# Fitting a nanobody to a PqqD family protein

An aspartate in a loop, between a strand and a helix, lies at the centre of this binding site. It belongs to the target, a PqqD family protein from Vagococcus, or possibly one domain of it. The binder is a nanobody of 113 residues. All structures and binding effects here come from computation, not laboratory measurement.

Target sequence: MTTDDAQFLERVYKLSDNLHYDVAANQVTVYKSQNHWLQKLFRKLHVNIPEETKVMLDEYGSFVFQQIDGKKTVKEIGALLAQEQEEAAVHLYERLIIYLHHLETEENWLILVANPARQEHRSH

Starting nanobody: QVQLVESGGGLVQPGRSLRLSCAASGYNLFFSSAAWYRQAPGKQRELVASISSGGSTNYADSVKGRFTISRDNGKNTVYLQMNSLKPEDTAVYYCNVNKGQYWGQGTQVTVSS

Structure prediction before any mutation:
Amino acid sequence: MTTDDAQFLERVYKLSDNLHYDVAANQVTVYKSQNHWLQKLFRKLHVNIPEETKVMLDEYGSFVFQQIDGKKTVKEIGALLAQEQEEAAVHLYERLIIYLHHLETEENWLILVANPARQEHRSH
Amino acid sequence: QVQLVESGGGLVQPGRSLRLSCAASGYNLFFSSAAWYRQAPGKQRELVASISSGGSTNYADSVKGRFTISRDNGKNTVYLQMNSLKPEDTAVYYCNVNKGQYWGQGTQVTVSS
Repeated sequence: MTTDDAQFLERVYKLSDNLHYDVAANQVTVYKSQNHWLQKLFRKLHVNIPEETKVMLDEYGSFVFQQIDGKKTVKEIGALLAQEQEEAAVHLYERLIIYLHHLETEENWLILVANPARQEHRSH
Repeated sequence: QVQLVESGGGLVQPGRSLRLSCAASGYNLFFSSAAWYRQAPGKQRELVASISSGGSTNYADSVKGRFTISRDNGKNTVYLQMNSLKPEDTAVYYCNVNKGQYWGQGTQVTVSS
């Protein structure tokens, strides 16, 4: 495990305030807004297109998503995921880091709430 | 709507390689199981390769050592690397995810001299 990975595990995330999603039978579906300028263009042309597209998360992606509460660290979420996956969790923490990084940077579904890797010595 | 789109098929000579891609939209497959199947004319669809949620792989005997299934979670895509292709590998190749819940439309692979 690299130093960067170890520091990532200490992060705390919350879901974006604007995120529209639902949960049914432990499956998360996220509703992504269409590009608003494209919607405006099509409305000018009197063409109806969906305002949202939906993205279904897989079983364990849904589990992880539901653990994101602004309080648990990534490491704590990983420990819960490990208990959920009885089959051998090949590279569990690496895959979790990649997943959360993707949700944060590519999807913009997450907000970083705390990064305990910041200097503790300034607070004492 | 969940869509799986296969690409990378084509006509190639025996001994050459192809890499098939299966890109998912409407479904995030970071931890999902996935598989590749193939169907030759007049035959039933057969499993070629699978990868489990936990990352375990399994291969048909006819392709072991030549084909490799993988995932690129950052691109929401499943791959099949096909090396040392043989005429017997000629088929339409289909991907599926979530233990067969979602299927792609297929991509044709033809191996002929």

Numbering runs sequentially along each chain, without an antibody scheme. Initially, the nanobody's first binding loop, CDR1, pairs its backbone with target Met56 and Asp58 and sets two phenylalanines against nearby helices, while CDR2 reaches target Glu87 and Arg95. Each round mutates the running best, beginning with this design, and is compared with it.

## Round 1

What do Y27L in CDR1 and S53D and G54R in CDR2 do together?

Prediction: Binding is much weaker, and no reliable pose emerges. Binder Tyr27 originally lies against target Met56 and Asp58, Ser53 meets target Tyr60 and Arg95, and Gly54 hydrogen-bonds through backbone to target Glu87. The smaller leucine or the new charges could each disturb this fit.

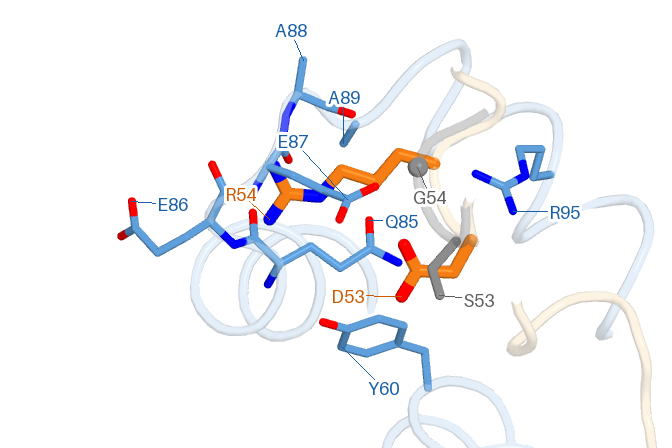
G54R and S53D overlaid on the earlier pose near target Tyr60, Glu87 and Arg95, with old side chains gray, new ones orange and target residues blue. Dashes in these pictures mark polar contacts in a single prediction; the text goes by what most predictions agree on, which may be fewer bonds.

## Round 2

How does G55R in CDR2 fare?

Prediction: The effect is negative. Binder Gly55 only grazes target Glu87, and although arginine might complement that acid, the variant has no dependable placement. The loop may need glycine's small size or backbone freedom.

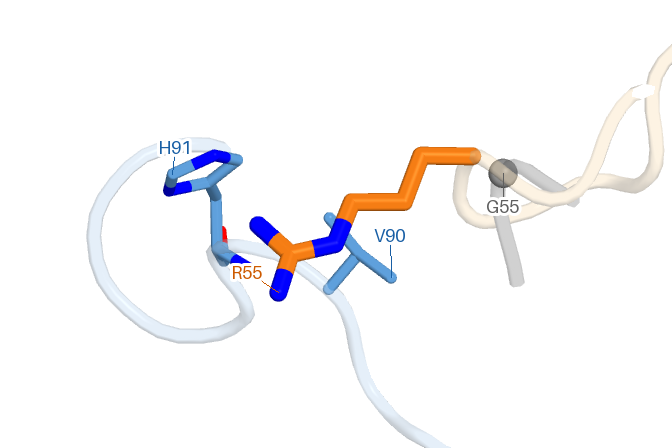
G55R overlaid on the earlier pose near target Val90 and His91.

## Round 3

What follows from F30W in CDR1 with S52K in CDR2?

Prediction: The pair is tolerated, and the running best stands. Like phenylalanine, binder Trp30 rests against target Ile98, Tyr99 and His102, suggesting room for a larger ring, though the backbone hydrogen bond to target Arg95 goes. Binder Lys52 touches target Glu87 without serine's hydrogen bond.

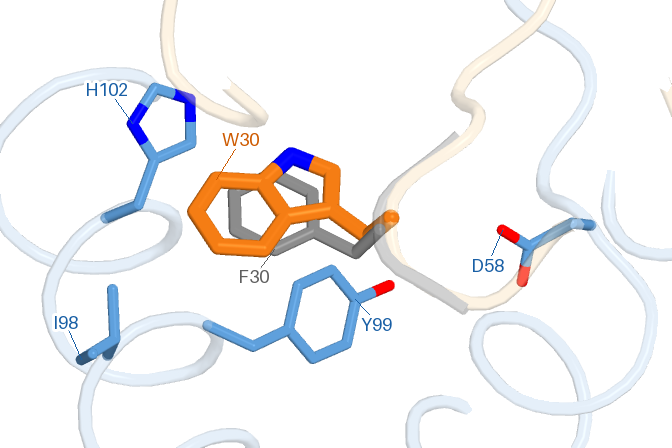
F30W with target Asp58, Ile98, Tyr99 and His102.

## Round 4

What happens when CDR1 receives Y27A, L29K and F30S?

Prediction: Binding is severely impaired, leaving the pose uncertain. Binder Leu29 hardly meets target Asp58, but Tyr27 covers target Met56 and Phe30 covers target Ile98, Tyr99 and His102. Removing both rings plausibly sacrifices buried surface, although no mutation is tested separately.

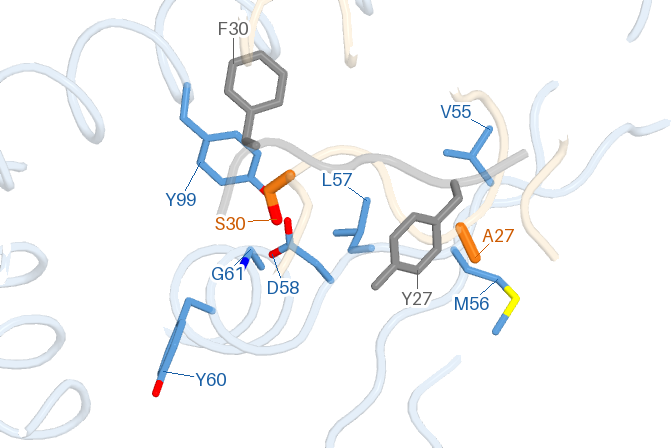
F30S and Y27A overlaid on the earlier pose near target Met56, Asp58 and Tyr99.

## Round 5

How do F30Y and F31V in CDR1 combine with G54A in CDR2?

Prediction: Binding is about unchanged, so none is kept. The nanobody adopts a different pose. Binder Tyr30 still meets target Ile98, Tyr99 and His102, but Val31 leaves phenylalanine's place by target Tyr60, Gly61 and Leu81 to touch Glu107. Binder Ala54 trades target Glu87 for Tyr60 and Arg95. This says little about valine in the original pose.

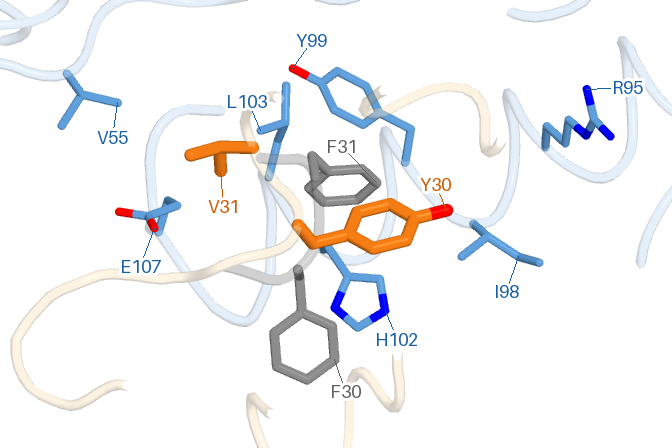
F31V and F30Y near target Tyr99, His102 and Glu107, with the old binder laid onto the new pose.

## Round 6

What is the effect of G26R and Y27L in CDR1 plus G54H in CDR2?

Prediction: The combination is highly damaging, with no trustworthy pose. Binder Gly26 and Gly54 make backbone hydrogen bonds with target Met56 and Glu87, respectively. Bulky replacements may crowd these close approaches, or losing the binder's Tyr27 ring may be responsible.

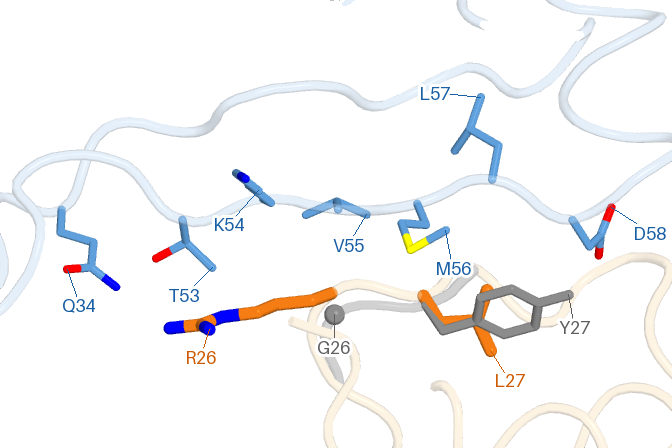
G26R and Y27L near target Lys54, Met56 and Asp58.

## Round 7

What comes of L29I and F31K in CDR1 with Y102D in CDR3?

Prediction: Binding weakens sharply, and the complex cannot be placed reliably. Binder Leu29 and Tyr102 only skim the target, whereas Phe31 nestles among target Tyr60, Gly61, Leu81, Arg95 and Tyr99. A positive charge in that largely nonpolar hollow, beside an arginine, is the likeliest cause.

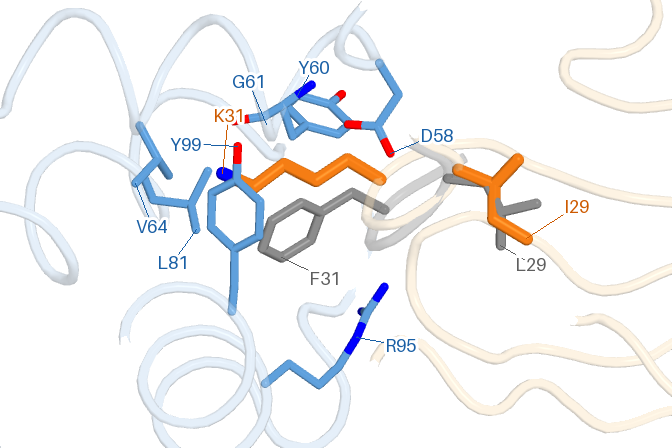
F31K and L29I overlaid on the earlier pose near target Asp58, Tyr60, Leu81 and Tyr99.

## Round 8

How do F31K and S32K in CDR1 fare with S53K in CDR2?

Prediction: The effect is strongly negative, and no convincing pose remains. Besides removing the binder's Phe31 ring, these mutations put long, charged chains where small serines approach target Asp58 and Arg95. Crowding or repulsion from that arginine may outweigh any attraction to the aspartate.

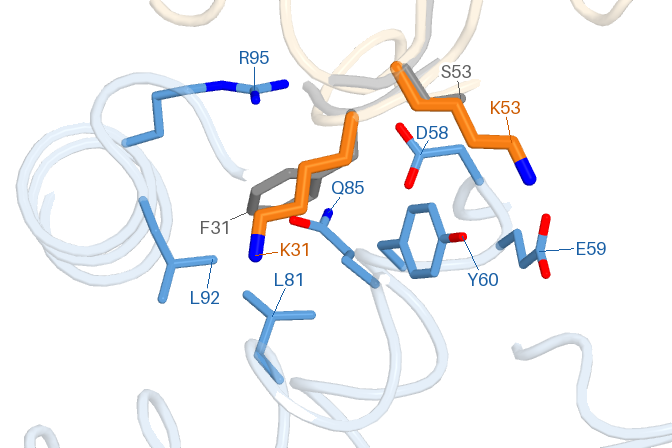
F31K and S53K overlaid on the earlier pose near target Asp58, Tyr60 and Arg95.

## Round 9

What do F30L in CDR1 and S53T in CDR2 bring?

Prediction: Binding is far weaker, with the pose in doubt. Leucine is hydrophobic but lacks the flat face that binder Phe30 offers target Tyr99 and His102. Threonine adds a branch beside target Tyr60 and Arg95. Either could spoil a snug fit.

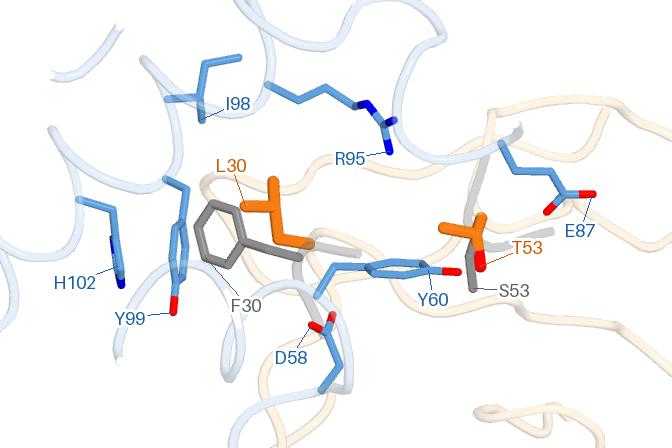
F30L and S53T near target Tyr60, Arg95, Tyr99 and His102.

## Round 10

What results from S32T in CDR1 with S53Y in CDR2?

Prediction: The pair impairs binding and yields no settled pose. Binder Ser32 sits against target Asp58, and Ser53 against target Tyr60. Both replacements retain a hydroxyl while adding bulk, so space may be limited at one or both positions.

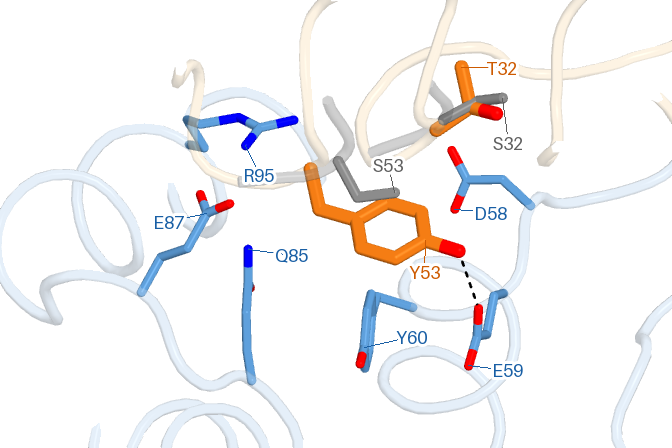
S53Y and S32T near target Asp58, Tyr60, Glu87 and Arg95.

## Round 11

What does N28Y do in CDR1?

Prediction: It improves binding and gives a new running best. Binder Tyr28 preserves asparagine's backbone pairing with target Met56 and Asp58 and its contact with Leu57. It also reaches target Val55 and Glu107, hydrogen-bonding to the latter. Better coverage of the hydrophobic strand, the new bond, or both could explain the gain.

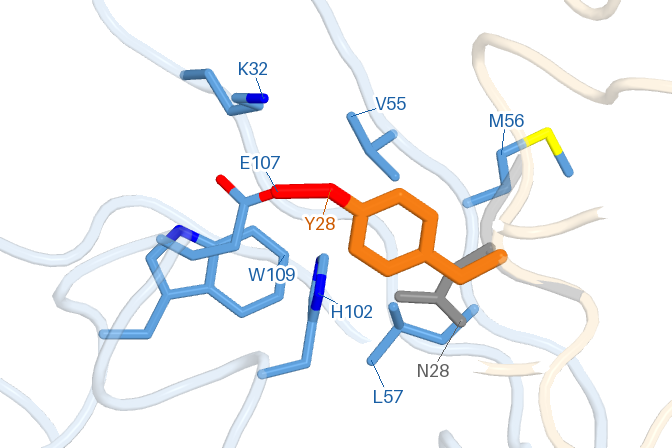
N28Y with target Val55, Leu57, Glu107 and Trp109.

## Round 12

How does CDR1 respond to Y28L with F31K?

Prediction: The mutations are very damaging, and no pose is well supported. Leucine cannot make binder Tyr28's hydrogen bond to target Glu107, but still suits target Val55 and Leu57 chemically. Suspicion falls more on binder Lys31, which again replaces the ring beside target Tyr60 and Leu81.

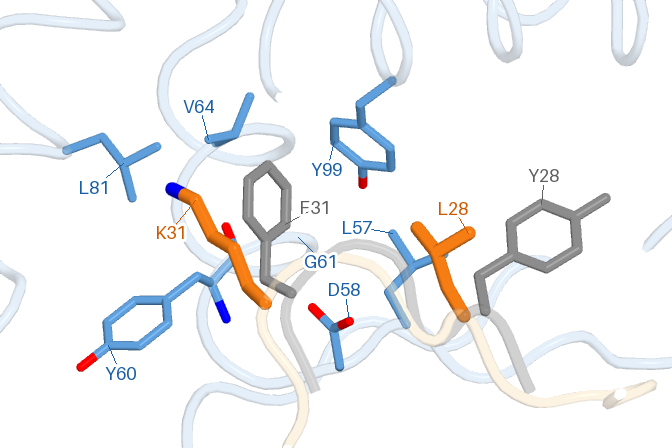
Y28L and F31K overlaid on the earlier pose near target Leu57, Tyr60 and Leu81.

## Round 13

What is the outcome of L29M in CDR1 with S52T in CDR2?

Prediction: The effect is positive, and both are carried forward. Direct contacts hardly change: binder Met29 only brushes target Asp58, and Thr52 keeps the hydrogen bond to target Glu87. Elsewhere, binder Ser32 gains a hydrogen bond to target Asp58, and framework Arg71 no longer lies near the like-charged target Arg95. The benefit may be indirect, and neither mutation can claim it alone.

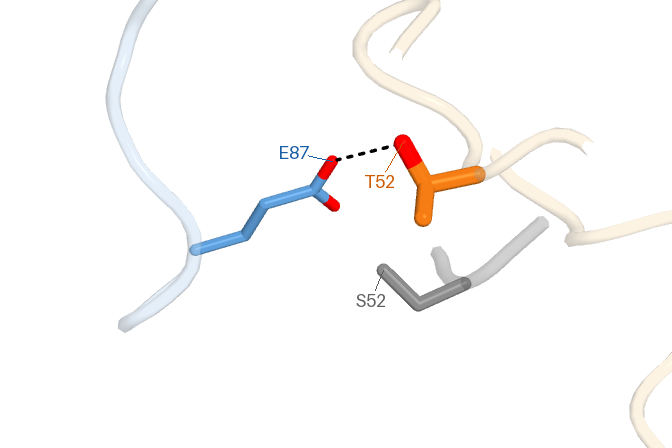
S52T with target Glu87.

## Round 14

How does Y27W in CDR1 compare?

Prediction: Binding is weaker. Binder Trp27 retains tyrosine's contacts with target Met56 and Asp58 and adds Leu57, but binder Arg71 again approaches target Arg95. The larger ring may shift the nanobody unfavorably despite touching more of the target.

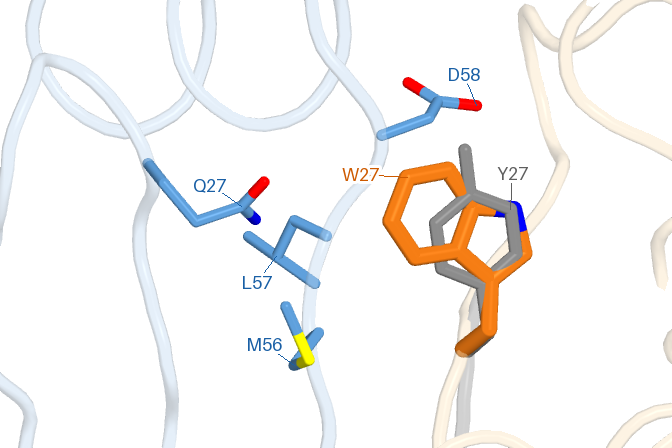
Y27W with target Met56, Leu57 and Asp58.

## Round 15

What does Q101V do in CDR3?

Prediction: It is tolerated, with no clear gain, and is not kept. Neither glutamine nor valine at binder position 101 contacts the target consistently, which probably explains why the change in polarity matters little.

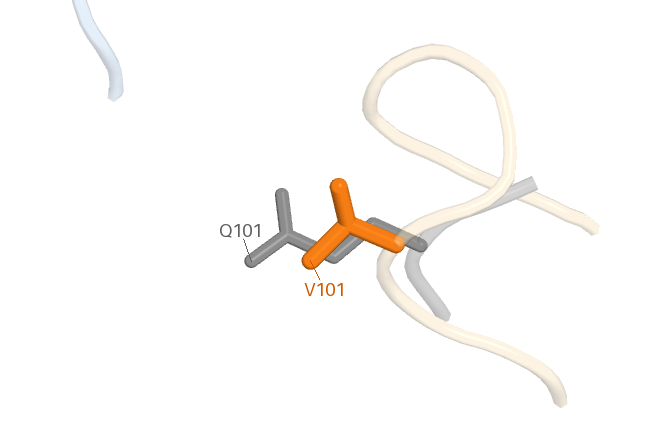
Q101V, with no target residue close enough to be drawn.

## Round 16

What do Y28L and S33P in CDR1 do with Y102W in CDR3?

Prediction: The combination is advantageous and becomes the running best. Binder Leu28 gives up target His102 and Glu107 but keeps the backbone pairing and contacts with target Val55, Leu57 and Trp109, so tyrosine's hydrogen bond appears dispensable. Binder Trp102 rests on target Met56, which tyrosine only grazed. Binder Pro33 has no lasting target contact but may stiffen the loop. Their separate contributions are unknown.

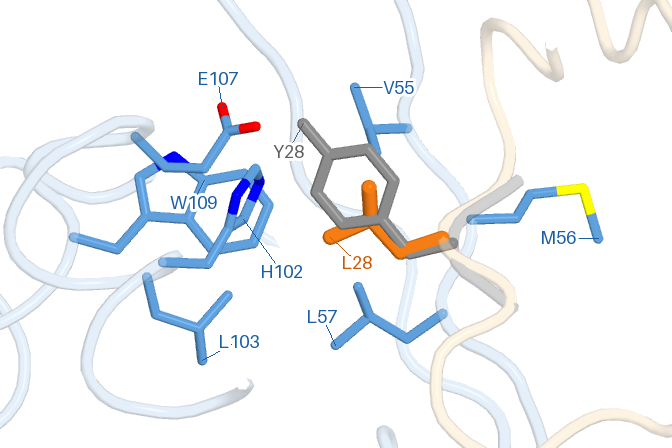
Y28L with target Val55, Leu57, Glu107 and Trp109.

## Round 17

What happens when CDR3 takes N98G and W102Y?

Prediction: The effect is neutral, and the running best stays. Binder position 98 remains without a stable target contact, while Tyr102 only skims target Gln27 and Met56. Binder Ser32 loses a hydrogen bond to target Asp58, but binder Val2 now meets target Met56 and binder Lys99 forms a salt bridge with target Glu59. These changes may offset one another.

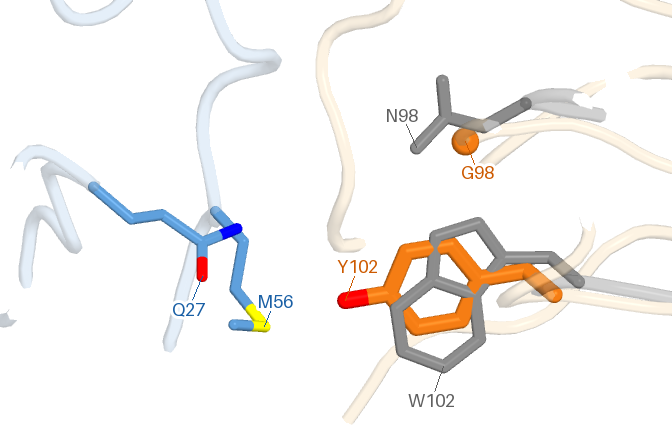
W102Y and N98G, with target Gln27 and Met56.

## Round 18

How does F31I in CDR1 fare with W102Y in CDR3?

Prediction: Binding is greatly impaired, with no credible pose. W102Y is tolerated in round 17, albeit with another partner, which points toward F31I. Isoleucine probably cannot fill the space among target Tyr60, Leu81 and Tyr99 as binder Phe31 does.

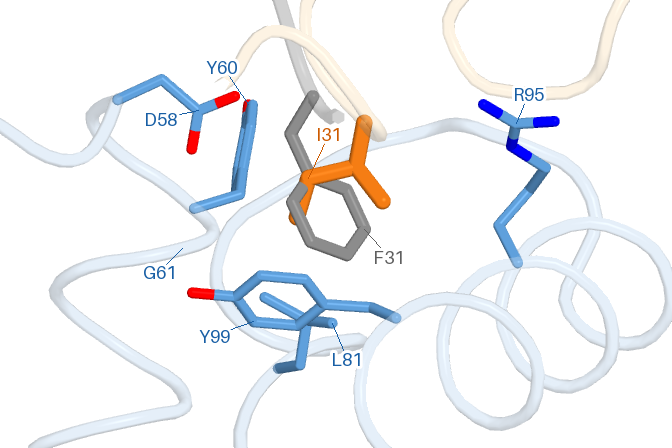
F31I near target Tyr60, Leu81, Arg95 and Tyr99.

## Round 19

What does F30I do in CDR1?

Prediction: Binding is much weaker. Binder Ile30 keeps the backbone hydrogen bond to target Asp58 and contact with Tyr99, but loses Ile98 and His102. Binder Leu28 picks up target His102, evidently without compensating. Since tryptophan and tyrosine appear in tolerated variants, this helix surface seems to need an aromatic ring.

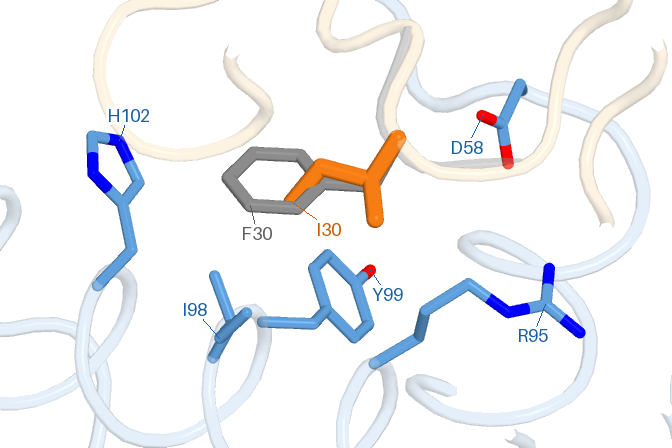
F30I with target Asp58, Ile98, Tyr99 and His102.

## The best design

The round 16 design is the best overall, differing from the start by N28L, L29M, S33P, S52T and Y102W. Its predicted binding is far stronger, and its interface is modelled with confidence.

Final nanobody: QVQLVESGGGLVQPGRSLRLSCAASGYLMFFSPAAWYRQAPGKQRELVASITSGGSTNYADSVKGRFTISRDNGKNTVYLQMNSLKPEDTAVYYCNVNKGQWWGQGTQVTVSS

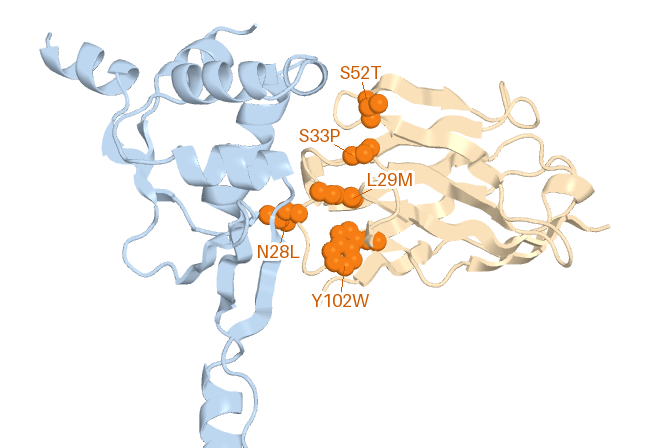
The whole final complex, with the target pale blue, the binder pale orange and side chains that differ from the start as orange spheres.

## What this target wants

The predictions favor a CDR1 whose backbone pairs with target Met56 and Asp58 through binder positions 26 and 28. Position 28 suits leucine or tyrosine, covering target Val55 and Leu57, and tyrosine is the best residue tried at 27. Position 30 needs an aromatic ring against target Ile98, Tyr99 and His102. In this pose, position 31 favors phenylalanine among target Tyr60, Leu81 and Tyr99.

Around that core, the predictions favor small polar residues: binder Ser32 at target Asp58, Thr52 at target Glu87 and Ser53 at target Arg95, with glycines at binder positions 54 and 55. Binder Trp102 adds contact with target Met56 but seems replaceable.

The changes to avoid are isoleucine at binder position 30, tryptophan at 27 and arginine at 55, each predicted to impair binding alone. Evidence from combined mutations also argues against other nonaromatic residues at 30, lysine or isoleucine at 31, smaller side chains at 27, and added bulk or charge at 26, 32 and 53.